Scientist: The target is an SDR family NAD(P)-dependent oxidoreductase from Streptosporangiaceae.

Its sequence is: MTVLVNNAGPAGEQPSATAASTVREVLETNVVGVLMVTNALLPLLRRSAAARIVNVSSGVGSLAHHTDPAHYMSGLPASATYPVSKTALNQLTVQYAKELRGDGILVNAAAPGGCATDLTKDLPFAITRTAADGAAVALATLAPGGPTGGFFDDDGIVRW

The starting minibinder is: MSISERLEKAVEIVKRILDEHFDYLIEAAKKGESVTLEYKDDDDGDRVRITINPDGTMSITITLDDDDNDLEVKIIFGPFNN

The predicted pose of the binder on its target:
Amino acid sequence: MTVLVNNAGPAGEQPSATAASTVREVLETNVVGVLMVTNALLPLLRRSAAARIVNVSSGVGSLAHHTDPAHYMSGLPASATYPVSKTALNQLTVQYAKELRGDGILVNAAAPGGCATDLTKDLPFAITRTAADGAAVALATLAPGGPTGGFFDDDGIVRW
Amino acid sequence: MSISERLEKAVEIVKRILDEHFDYLIEAAKKGESVTLEYKDDDDGDRVRITINPDGTMSITITLDDDDNDLEVKIIFGPFNN
């Protein structure tokens, strides 16, 4: 299986060369945006007997993989943007899982095997990637009695 | 507009689409149909896309158009076909 690294920030700059405004924009979108959408939908989800939330994260959000010399991510260029935002989203996923367990709402993060960020987006391409990623990961997280507060890719559990 | 203001606008659009079309989307999910509802802001190119996937889940995608690269919020809810 091939894992593609999405690079949401401009140029994928090293942390020491990254403008604070760039970091704020990526965090606002990937973390605050998820929170805002999730909160808006909670009333609907609470009316469901078996609601699930799957936050679309990335394997580059795994702290364990970046710090493991045997994992290829330990050799990736440093970034203060996309990987940081996906790690933060992973924490947000865990915190929603804690809050919403009493509601019967299961909350997990998915690390789909998607392509690198494509600045020219085509709806057929986007739908195909979402459907393929959704089918594999969603089945793992949507099963009755499925997990909550977990991080998954096509191969199973991903270390945080 | 700031990123925060654009996100607030996009969230209100998500709420409006769901408020107006929830029964349609849930019915599509129960039938196993895949449908997409999209709003695109003509001035800034920001997009809201709500998709019922073949597995009965709902994807919500907010895309903030940036000349060099787009920024995207995507989460998956559901399923709604049980």

Colleague: Every structure and binding outcome here is a computed prediction, not a measurement.

Scientist: What does I62->W do in the binder's third strand?

Colleague: Predicted affinity is essentially unchanged, so the starting design remains the baseline. Isoleucine only grazes target V37, while the larger tryptophan rests against target T29. Binder V73 also loses contact with target G33. The ring appears to fit without offering a net benefit.

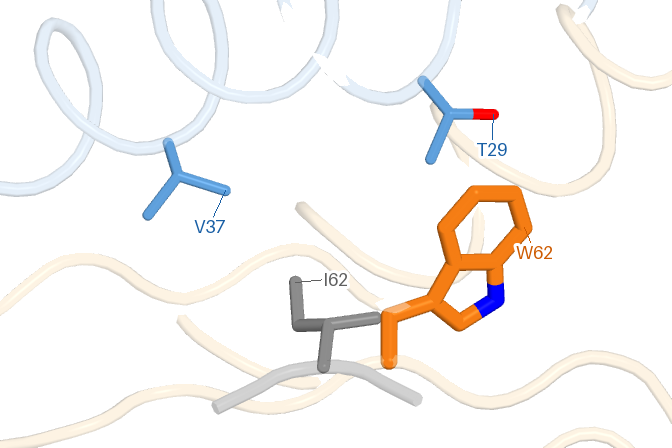
I62->W is shown with the old side chain in gray, the new one in orange, and target T29 and V37 in blue. Each close-up shows one of several predicted models, with close polar atoms joined by dashes; the text goes by what most predictions agree on, which may be fewer bonds.

Scientist: And K74->E, in the fourth strand?

Colleague: Predicted affinity rises, and this variant becomes the baseline. Both residues lie against target V56, but the glutamate also forms a backbone-to-backbone hydrogen bond with it. That extends the pairing between this binder strand and the target's strand, which may contribute to the gain.

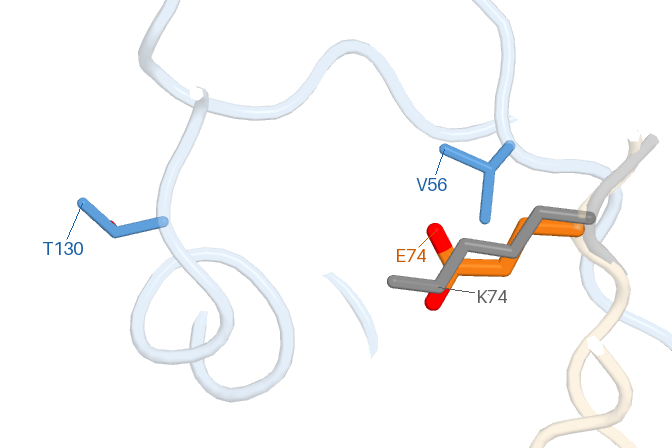
K74->E is shown beside target V56 and T130.

Scientist: What about E74->L at the same position?

Colleague: It ranks lower, so glutamate stays. Leucine makes its backbone hydrogen bond with target V54 and gives up both the bond and the packing at V56. Binder V73 and F77 also lose touch with target G33 and V37, respectively, suggesting that the strand sits less well.

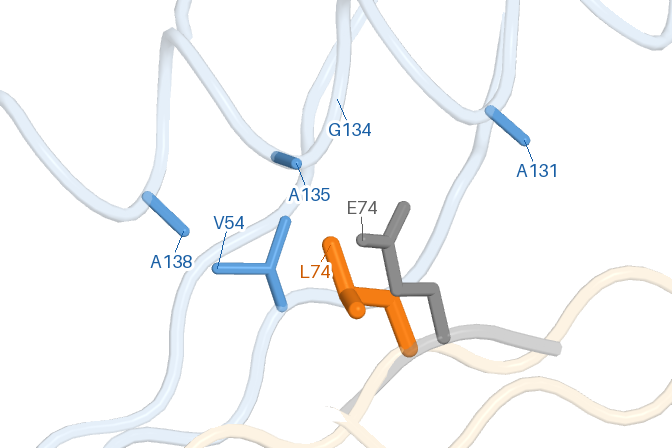
E74->L is shown near target V54, A131 and A135, with the old binder overlaid on the new pose.

Scientist: How does I3->Y fare, at the start of the binder's first helix?

Colleague: It ranks about the same and is not kept. Isoleucine touches target E25 and E28, whereas tyrosine retains only E25. New contacts elsewhere, including binder L71 with target V26 and binder F77 with target T38, bring no overall advantage. This helix end seems able to accommodate a larger residue.

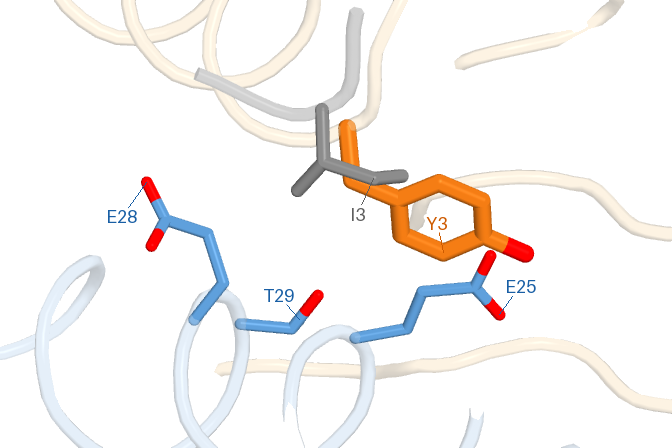
I3->Y appears with target E25, E28 and T29.

Scientist: And L7->Y, one turn along?

Colleague: Predicted binding is weaker. Tyrosine keeps leucine's contacts with target G33 and M36 but trades E28 for T29. Other packing shifts too: binder V11 gains target V37, while binder L18 loses target L41. The bigger ring may disturb how the two helices lie together.

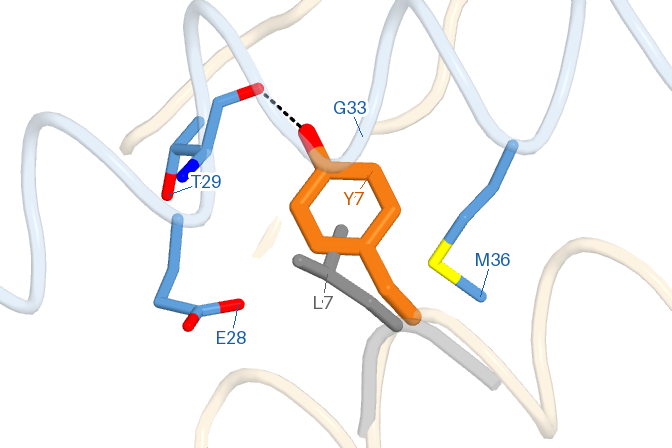
L7->Y is drawn with target E28, T29, G33 and M36.

Scientist: What happens with V14->I, farther down that helix?

Colleague: Predicted affinity increases, so I14 joins E74 in the baseline. Valine has no consistent contact with the target, while isoleucine, one carbon larger, just reaches target V37 and L41. Elsewhere, binder F77 meets target T38, binder F80 meets target L44, and the backbone of binder P79 hydrogen-bonds to target S48. A little more hydrophobic volume may help this whole region settle.

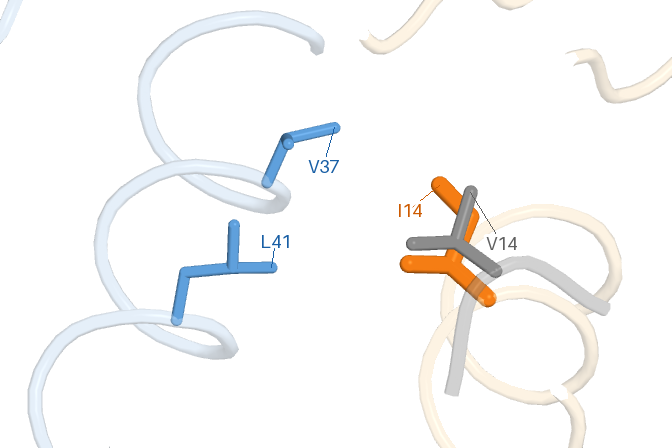
V14->I is shown next to target V37 and L41.

Scientist: Back in the fourth strand, what does I75->L do?

Colleague: The variant ranks worse. Leucine touches target V34 and V37 just as isoleucine does, but the backbone hydrogen bond between binder E74 and target V56 disappears. Isoleucine branches close to the backbone, which favors a strand conformation, so it may support the neighboring pairing better.

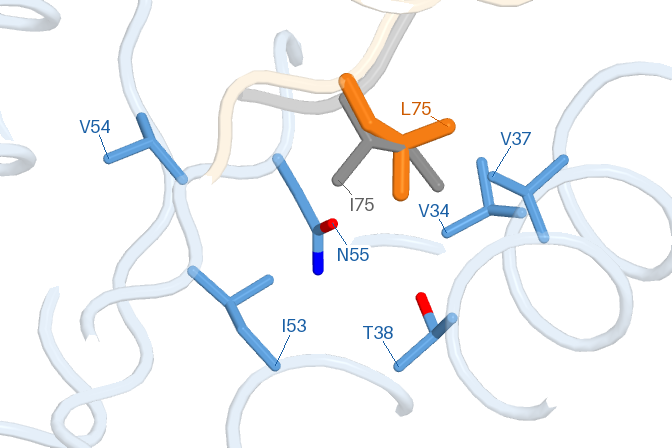
I75->L is shown among target residues including V34, V37 and V54.

Scientist: How about L18->F, in the first helix?

Colleague: Predicted affinity falls. Either side chain rests on target L41, and binder V11 even gains a contact with target V37. The contacts don't explain the drop, though a rigid ring may fit this spot less comfortably.

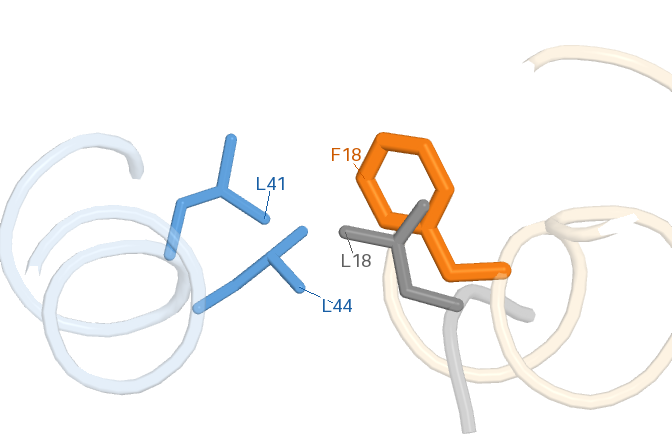
L18->F appears beside target L41 and L44.

Scientist: What does I75->Y give?

Colleague: Much weaker predicted binding. Tyrosine still touches target V34 and V37, and it adds packing against G33 and a hydrogen bond to that residue's backbone. However, binder V73 loses target V34, and binder E74 loses its backbone bond to target V56. Both replacements for I75 break that bond, which suggests that isoleucine's shape helps hold the strand in place.

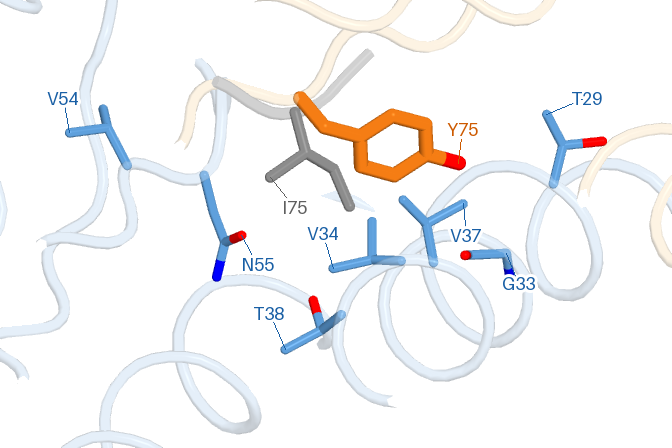
I75->Y is drawn with target residues including G33, V34 and V37.

Scientist: And L64->R, in the third strand?

Colleague: Predicted affinity holds steady, and the baseline keeps leucine. Leucine brushes target T29, and arginine lightly touches both E25 and T29. Binder D70 gains contacts with target N30 and Y82, and binder L71 with target V26. Meanwhile, binder F77, P79 and F80 lose target T38, S48 and L44, respectively. Gains at one end of the fourth strand may cancel losses at the other.

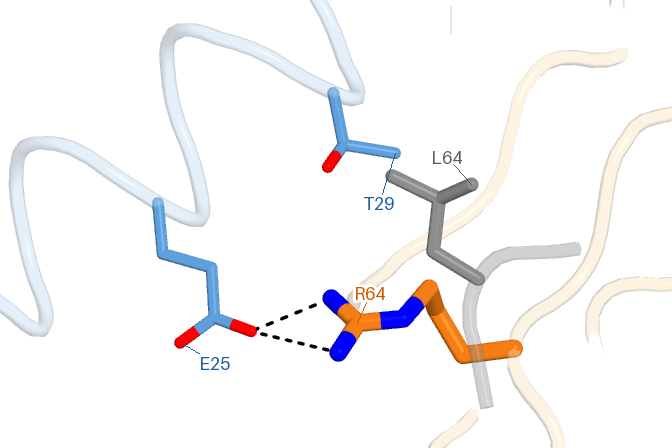
L64->R is shown with target E25 and T29, with the old binder superimposed on the new pose.

Scientist: What comes of V73->Y, in the fourth strand?

Colleague: It ranks far lower. Valine sits against target T29 and V34. Tyrosine keeps those, reaches G33 and V37, and hydrogen-bonds to the backbone of T29, but binder F77 loses target V37 and T38. The bulky ring may wedge the strand away from the target helix, costing more than its own contacts provide.

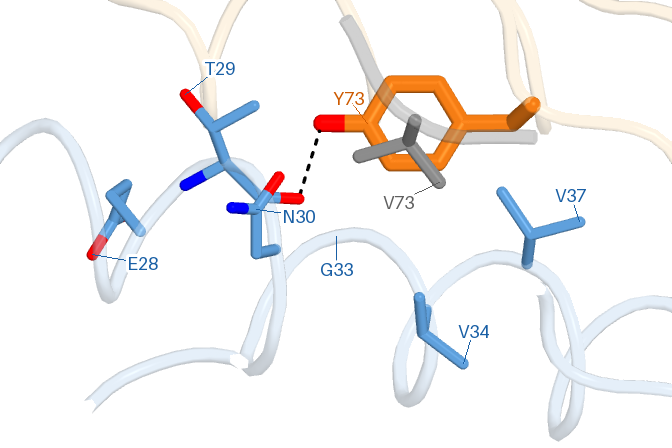
V73->Y is shown among target residues including T29, G33, V34 and V37.

Scientist: What if the mutation is E74->R?

Colleague: Predicted affinity decreases. Arginine preserves the backbone bond and packing with target V56 and adds a salt bridge to target D133, while binder P79 loses its bond to target S48. So the V56 bond alone cannot account for glutamate's advantage. Glutamate outranks lysine, leucine and arginine here, but the contacts don't fully explain why.

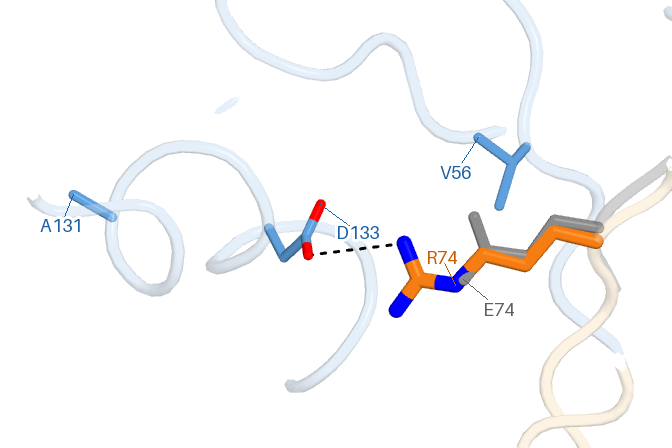
E74->R appears with target V56, A131 and D133.

Scientist: And E72->Q, on the same strand?

Colleague: That ranks worse than the baseline. Both side chains only skim target T29 and N30. Farther away, binder P79 loses its bond to target S48, and binder F80 loses target L45. The mutation removes a negative charge with little change in size, so electrostatics may matter, but no local contact shows how.

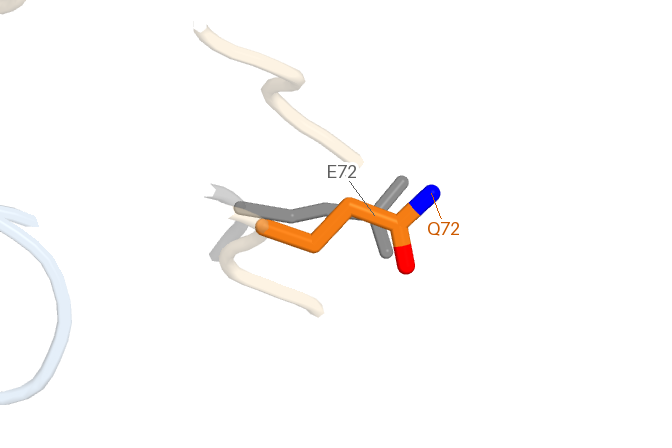
E72->Q is shown with no target residue near enough to be drawn.

Scientist: How does E8->K do in the first helix?

Colleague: Predicted binding is about the same, so it isn't carried forward. Glutamate and lysine both lie against target M36. That contact probably uses the hydrocarbon part of the side chain, which would explain why either charge serves.

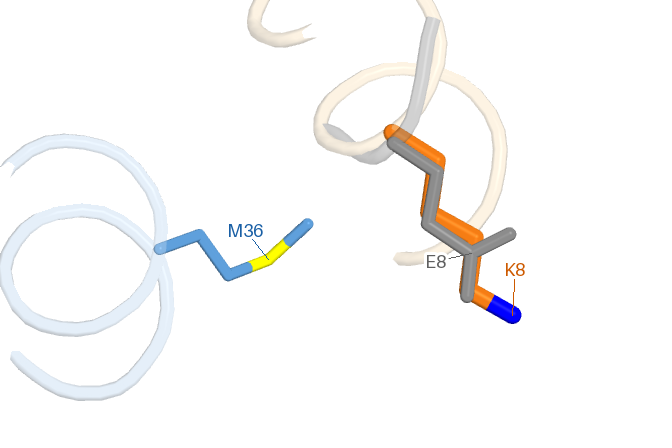
E8->K is drawn beside target M36.

Scientist: And I62->K, in the third strand?

Colleague: Predicted affinity falls sharply. Isoleucine's light touch on target V37 is gone, lysine finds no stable partner on the target, and binder F77 loses target T38. Since tryptophan is tolerated here, the trouble is more likely charge than size. Lysine may disrupt a hydrophobic environment within the binder or at the interface.

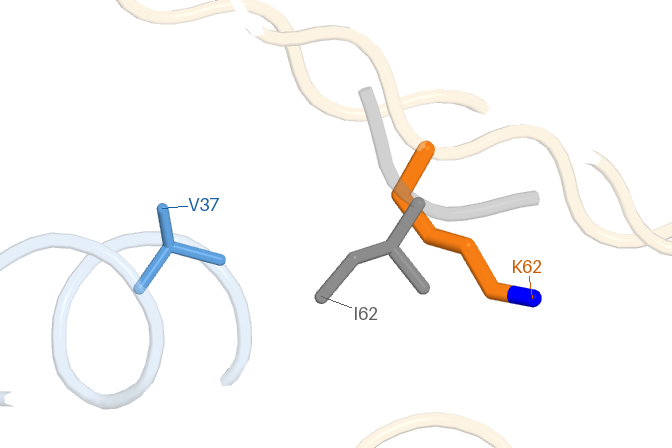
I62->K is shown with target V37.

Scientist: Which design ranks highest overall?

Colleague: The one carrying V14->I + K74->E. It ranks far better than the start, and its interface is predicted with confidence.

Its sequence is: MSISERLEKAVEIIKRILDEHFDYLIEAAKKGESVTLEYKDDDDGDRVRITINPDGTMSITITLDDDDNDLEVEIIFGPFNN

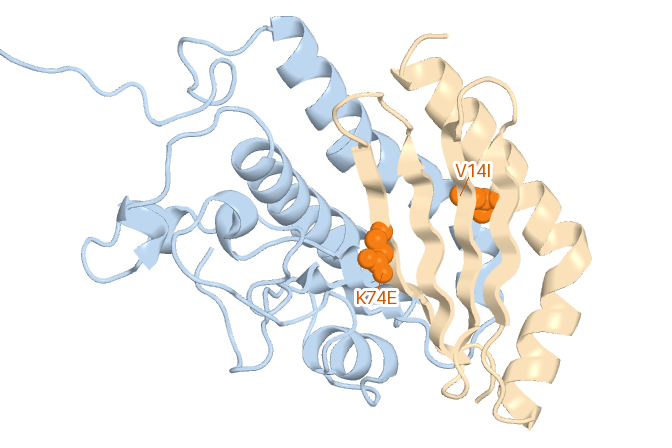
The whole final complex has the target in pale blue and the binder in pale orange, with the side chains from V14->I + K74->E as orange spheres.

Scientist: So what does this target want from a binder?

Colleague: The predictions favor a strand that pairs with the target's own, through backbone bonds from binder E74, I76 and G78 to target V56, V54 and R52. Glutamate is the best residue tried at 74, and it beats glutamine at 72. Compact, branched V73 and I75 suit the target helix around T29, V34 and V37, while binder F77 and F80 cover the hydrophobic surface around target L41, L44 and L45.

On the binder helix, the predictions favor aliphatic side chains: leucine at 7 and 18, and isoleucine at 14, facing the target helix around M36, V37 and L41. Binder position 62 appears to need a hydrophobic residue, while 3, 8 and 64 tolerate the mutations tried.

The changes to avoid most are tyrosine at 73 or 75 and lysine at 62, followed by aromatic rings at 7 or 18 and even leucine at 75. In these models, an added hydrogen bond or salt bridge is no guarantee of a gain, and preserving the strand pairing and surrounding packing seems to matter more.